The target is an HNH domain-containing protein from an unclassified Pedobacter, and the sequence used may be just one domain of it.

Target: MIKPKEAKCVDCVPDAVIKPLIAKRCCIGPHFHYQKYQQAKYTLNATNRKRKKAQTLRTANNGQTLGNWFNEQINQMPRCCENCDIYLSPNAPWSSRAYIAHIIPKRNFISVMVHPLNRLFLCIDCHTKFDNSLSKEIVKMKCWSIAVERFNSFKHLISFEEISKLPPCLEEVY

Starting binder, a 68-residue minibinder: MDPARVIQFMDDGTFDDHLPELARLFFEATAEDAEQIVAALEARGYSPSDENLQHVRKSAAFLRRQEQ

The site was largely helical. On the target, it included a nonpolar stretch around Pro93, Trp94, Ala98 and Ile124, along with the charged Arg97, Lys106, Arg107 and Asp125. All structures and outcomes here were computed predictions, not measurements. Each step changed the best binder so far, called the reference, and was compared with it.

## Step 1: Asp17 and Leu19

Asp17 was changed to Ala and Leu19 to Val, both in helix 2. Asp17 had formed salt bridges with target Lys106 and Arg107, while Leu19 lay against target Phe70, Arg97 and Ala98. Predicted affinity fell sharply, and no reliable pose emerged. Losing the charge pairing may have mattered, but the two effects could not be separated.

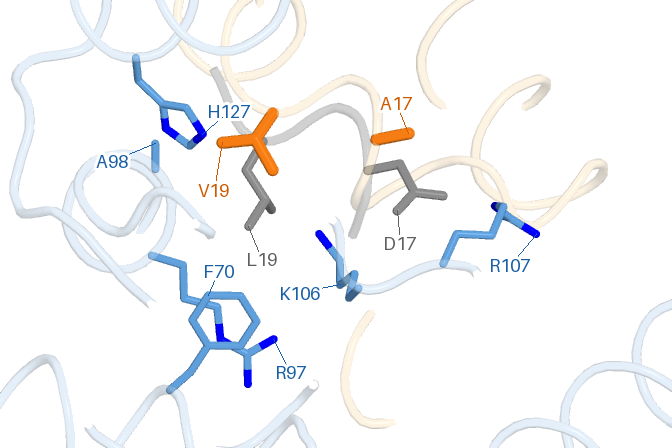
Asp17 to Ala and Leu19 to Val, overlaid on the earlier pose near target Phe70, Arg97, Lys106 and Arg107, with old side chains gray, new ones orange and target residues blue. Each close-up shows one of several predicted models, with close polar atoms joined by dashes; the text counts only contacts that most of the models share.

## Step 2: Ser59 and Phe62

In helix 4, Ser59 went to Phe and Phe62 to Ser. Both had touched target Trp94, and Phe62 also covered target Asn91, Ala92 and Pro93. The swap was disfavored by the calculation and left the binder's placement uncertain. A ring at 59 perhaps could not replace one at 62.

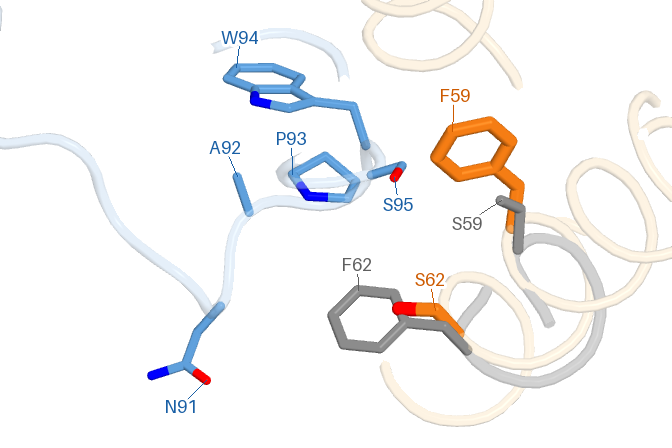
Ser59 to Phe and Phe62 to Ser, beside target Pro93 and Trp94.

## Step 3: Pro20 and Glu51

Pro20, which rested on target His127, became Leu. Glu51, in helix 4 and only grazing target Gly67 and Arg97, became Asn. This variant was expected to be a much weaker binder and had no dependable pose. Leucine may have been too bulky beside His127, though Asn51 could have contributed.

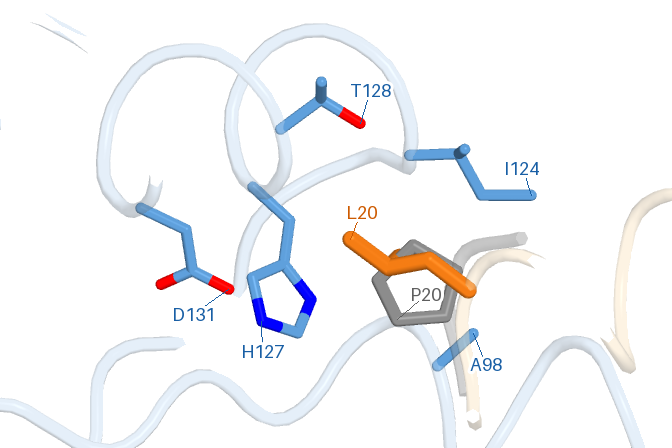
Pro20 to Leu, near target Ile124, His127 and Thr128.

## Step 4: Leu19 and Glu51

Leu19 was changed to Ala and Glu51 to Leu. The leucine had contacted target Phe70, Arg97 and Ala98, and the glutamate had brushed target Gly67 and Arg97. The pair underperformed badly in silico. Without a trustworthy pose, the loss could not be assigned to either change.

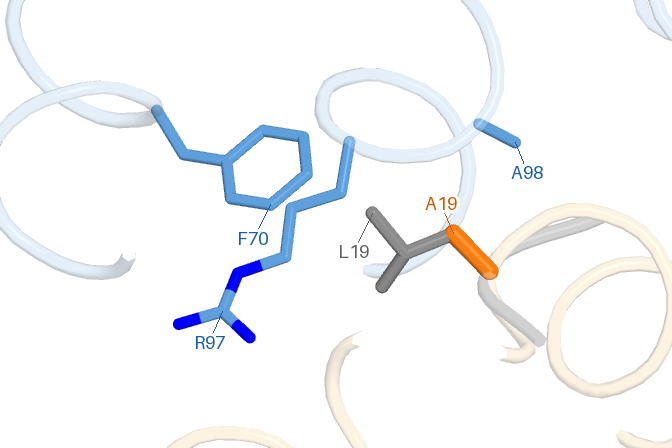
Leu19 to Ala, facing target Phe70, Arg97 and Ala98.

## Step 5: Leu19 and Gln66

Leu19 went to Gly, removing the side chain that met target Phe70, Arg97 and Ala98. Gln66, in helix 4 with no lasting target contact, went to Arg. Predicted affinity rose, and this became the reference.

Gly19 only skimmed Arg97 and Ala98, and Arg66 made no stable contact. The binder shifted, however, and its His55 gained a hydrogen bond to target Arg97. The vacated space may have allowed that shift, although neither change was tested alone. Leu19 was evidently dispensable, so the losses in steps 1 and 4 may have come from the accompanying changes.

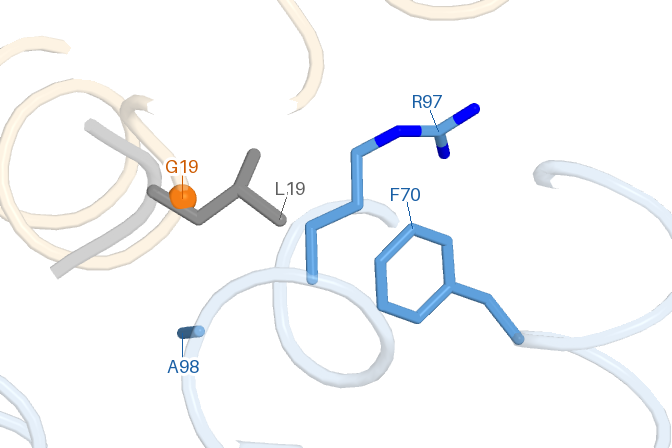
Leu19 to Gly, facing target Phe70, Arg97 and Ala98.

## Step 6: Glu51 and Phe62

Glu51, now hydrogen-bonded to target Thr65, became Gly. Phe62, lying across target Ala92, Pro93 and Trp94, became Arg. The changes were predicted to weaken binding greatly, and the pose was unresolved. Plausibly, glycine gave up the hydrogen bond and loosened the helix, while arginine suited the nonpolar patch poorly.

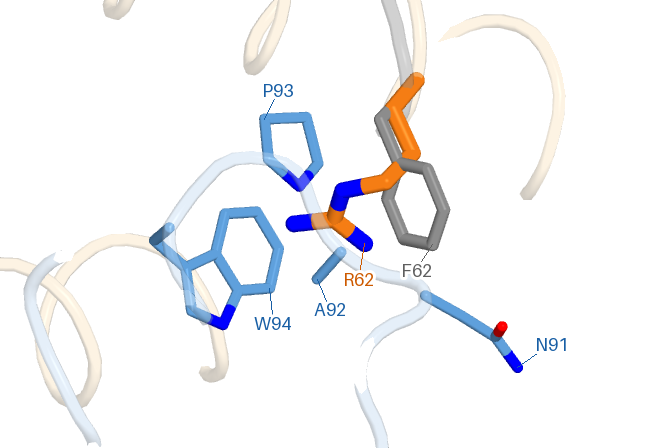
Glu51 to Gly and Phe62 to Arg, with the latter shown on the earlier pose by target Pro93 and Trp94.

## Step 7: Ala23

Ala23, tucked against target Trp94 and Ile124, was changed to Ser. The calculation strongly disfavored this single change and gave no reliable pose. Serine adds only a hydroxyl, so the likely cost was putting a polar group into a snug, nonpolar space.

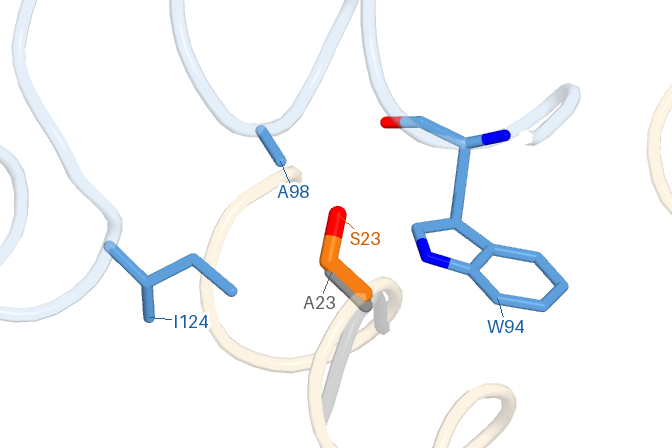
Ala23 to Ser, overlaid on the earlier pose with target Trp94, Ala98 and Ile124.

## Step 8: Leu63

Leu63, a helix 4 residue touching target Trp94, went to Met. Predicted affinity was essentially unchanged, and the reference stayed. Met63 kept the contact, although binder Phe27 lost its own with Trp94. Either nonpolar side chain seemed adequate here.

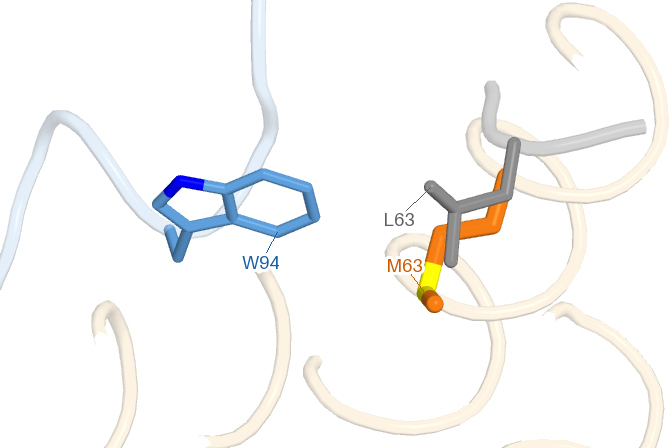
Leu63 to Met, next to target Trp94.

## Step 9: Pro20 and Ser59

Pro20 was changed to Val and Ser59 to Asp. They had sat against target His127 and Trp94, respectively. The variant fell far behind in silico, with no credible placement. Valine's branching may have crowded His127, or aspartate may have been costly to bury against the tryptophan ring.

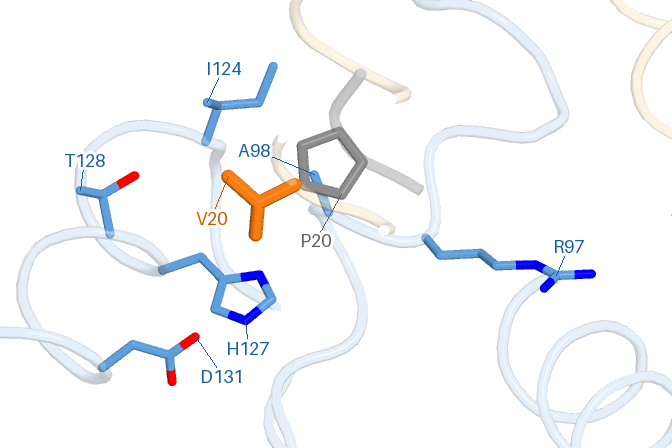
Pro20 to Val, near target Ala98, Ile124 and His127.

## Step 10: His55 and Val56

In helix 4, His55 became Phe and Val56 became Ile. His55 had touched target Trp94 and Arg97 and hydrogen-bonded to the latter, while Val56 had no persistent target contact. The pair was predicted to strengthen binding and was carried forward.

Phe55 lost the hydrogen bond but spread over target Pro93, Trp94 and Arg97. Ile56 still made no lasting contact. Broader packing by the more hydrophobic ring was the likelier explanation, though Ile56 could have helped within the binder.

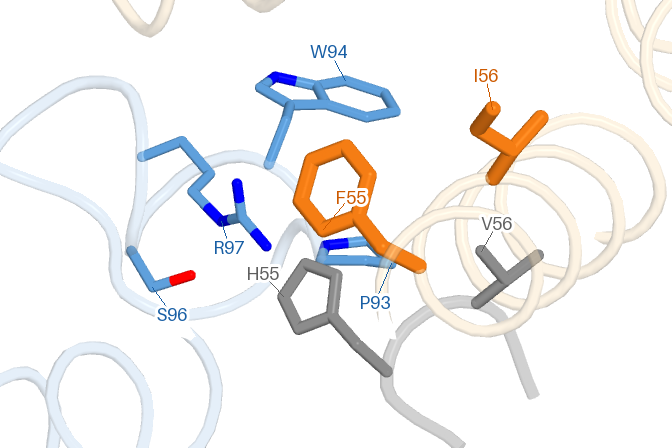
His55 to Phe and Val56 to Ile, by target Pro93, Trp94 and Arg97.

## Step 11: Asp17 and Gly45

Asp17, salt-bridged to target Arg107, went to Tyr. Gly45, a loop residue without a regular target contact, went to Thr. Predicted affinity dropped steeply, and the pose was uncertain. As in step 1, an acid facing a basic patch had been removed, but threonine may also have strained the loop.

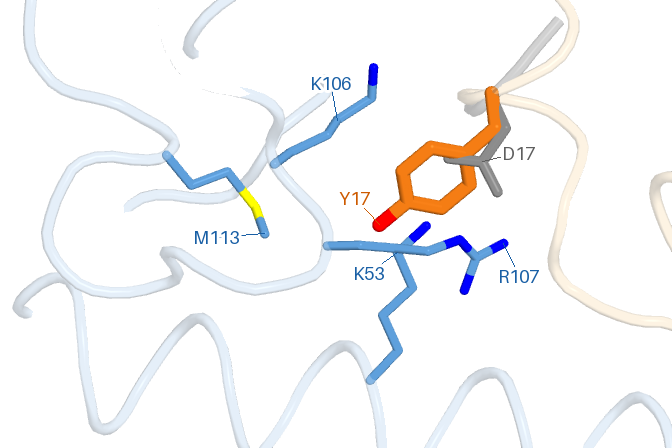
Asp17 to Tyr, overlaid on the earlier pose near target Lys106 and Arg107.

## Step 12: Phe15

Phe15, in helix 2 and leaning on target Arg97, was changed to Glu. The result was expected to be a far weaker binder and could not be placed reliably. An acid near arginine might seem attractive, but the ring probably provided packing, against the target or within the binder, that glutamate could not.

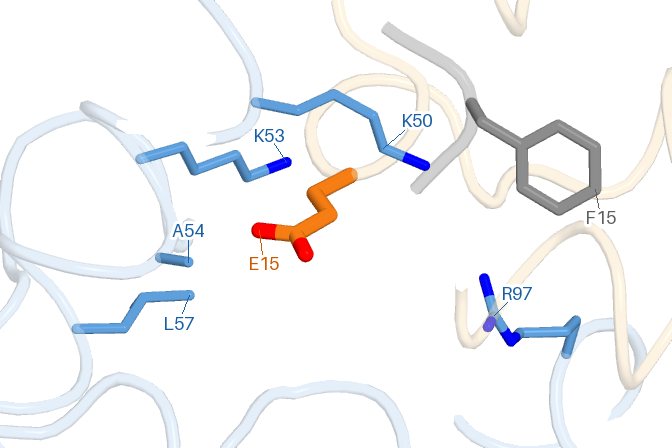
Phe15 to Glu, overlaid on the earlier pose near target Lys50, Lys53 and Arg97.

## Step 13: Phe27

Phe27, in helix 2 against target Trp94 and Ile124, became Asp. The calculation favored the change, making this the new reference. Asp27 hydrogen-bonded to Trp94, while binder Ala23 lost its contact with that residue. Tryptophan's ring NH is a hydrogen-bond donor, and giving it a partner apparently outweighed the lost packing.

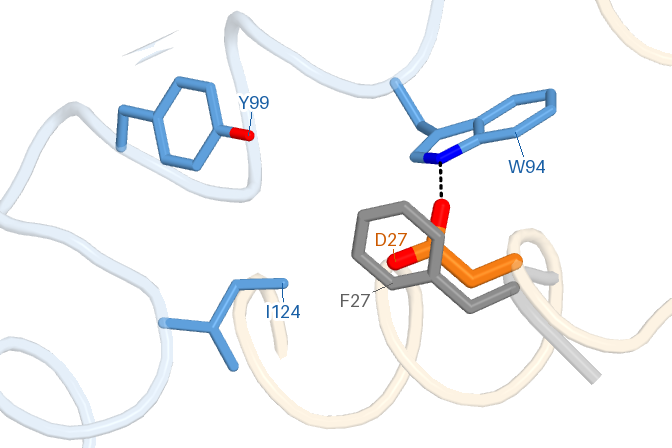
Phe27 to Asp, with target Trp94, Tyr99 and Ile124.

## Step 14: Lys58

Lys58, in helix 4 and resting on target Pro93, went to Arg. The variant performed about equally in silico and was not kept. Arg58 only grazed Pro93, and binder Glu51 lost its hydrogen bond to target Thr65, suggesting that neither contact was decisive.

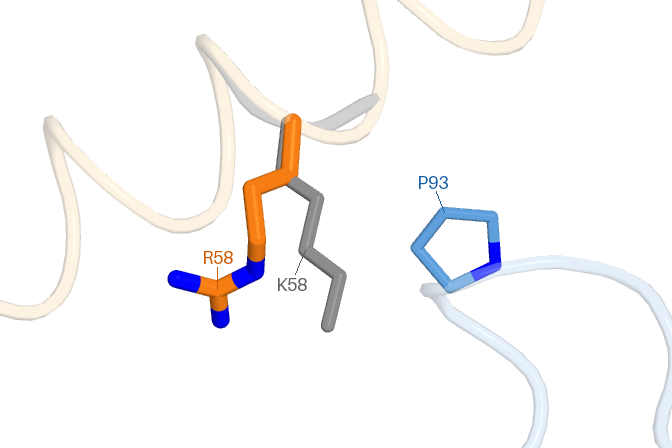
Lys58 to Arg, beside target Pro93.

## Step 15: Phe26

Phe26, another helix 2 neighbor of target Trp94, was changed to Ile. Predicted affinity fell.

Ile26 still touched Trp94, binder Ala23 and Asp27 now packed there too, and binder Arg44 gained a backbone hydrogen bond with target Thr43. However, Ala23 left target Ile124, and the hydrogen bonds from Asp27 to Trp94 and from binder Arg24 to target Thr128 disappeared. The aromatic ring may have held helix 2 in position for those interactions.

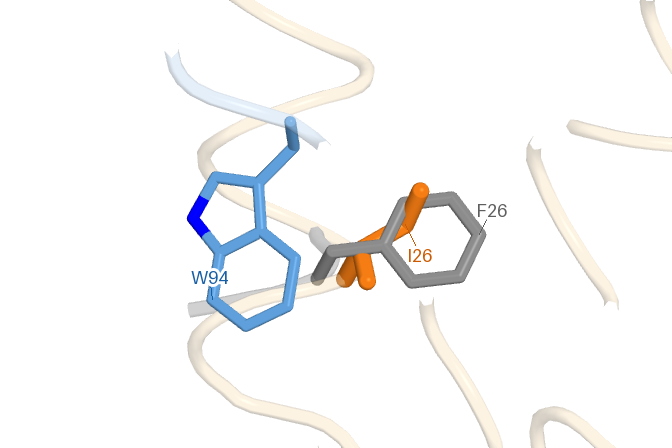
Phe26 to Ile, against target Trp94.

## Step 16: Asp11 and Asp27

Asp11, in helix 1 against target Thr43, became Asn. Asp27, the hydrogen-bond partner of target Trp94, became Pro. Together they were predicted to weaken binding.

Asn11 just reached target Thr47, and Pro27 touched Trp94 without a hydrogen bond. Binder Tyr46 gained contact with target Arg51, and binder Glu51 bonded to the backbone of target Asn68, while binder Phe62 lost target Asn91. The missing Trp94 bond fitted the lesson of step 13, but helix distortion by proline, or the change at 11, could also have been responsible.

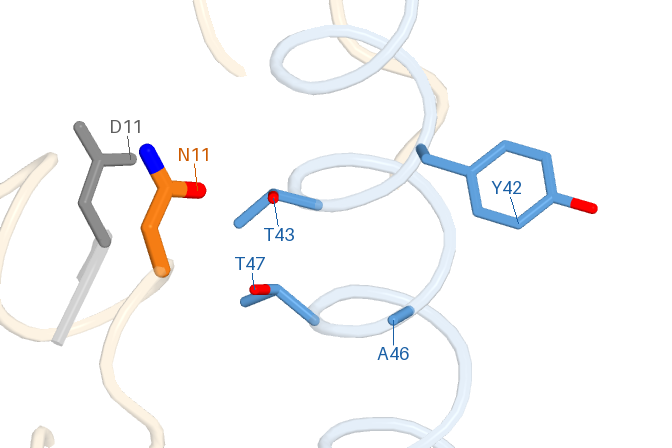
Asp11 to Asn, near target Thr43 and Thr47.

## Step 17: Pro20 and Phe62

Pro20, against target His127, went to Gly. Phe62, spanning target Asn91 through Trp94, went to Leu. The variant underperformed by a wide margin in silico and lacked a dependable pose. Both changes probably reduced packing. Every replacement at 20 or 62 had accompanied a predicted loss, though always alongside another change.

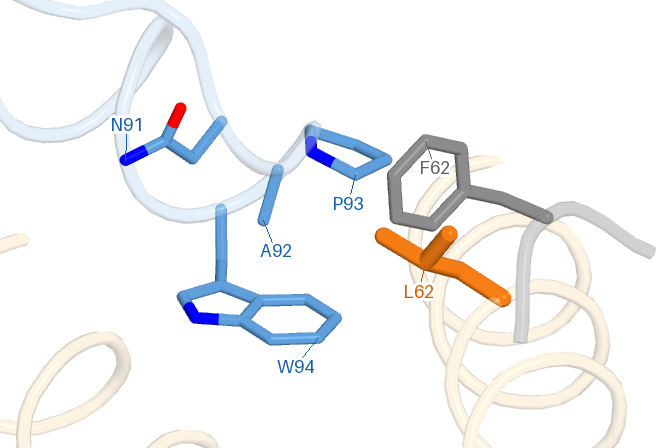
Phe62 to Leu, by target Asn91, Ala92, Pro93 and Trp94.

## The final design

The best design came from step 13 and carried Leu19 to Gly, Phe27 to Asp, His55 to Phe, Val56 to Ile and Gln66 to Arg. It was expected to be a much stronger binder than the start, and its interface was modelled with confidence.

Final binder: MDPARVIQFMDDGTFDDHGPELARLFDEATAEDAEQIVAALEARGYSPSDENLQFIRKSAAFLRRREQ

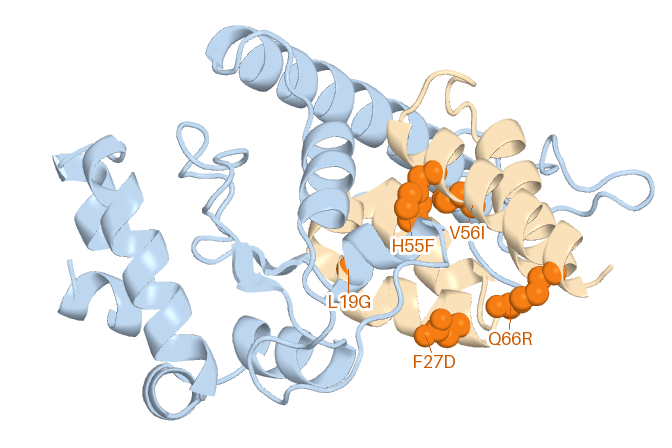
The final complex, with the target pale blue, the binder pale orange and the side chains that differ from the start as orange spheres.

The predictions favored a binder that surrounded target Trp94 and its neighbors. That meant aromatic rings at binder positions 26, 55 and 62, a small Ser59, and Leu or Met at 63, with Asp27 supplying a hydrogen bond. Nearby, they favored a small, nonpolar Ala23 against target Ala98 and Ile124, a compact Pro20 against target His127, Phe at 15 and, in the shifted pose, Gly at 19.

Complementary charges completed the modelled interface: binder Asp17 with target Arg107, binder Asp16 with target Arg97, and binder Arg24 with target Asp125. Of those binder positions, only 17 was varied.

The clearest things to avoid, each predicted from a single change, were a hydroxyl at 23, an acid at 15 and isoleucine in place of the ring at 26. Paired changes argued more tentatively against losing Asp17, Pro20 or Phe62, and against a bulky or charged side chain at 59.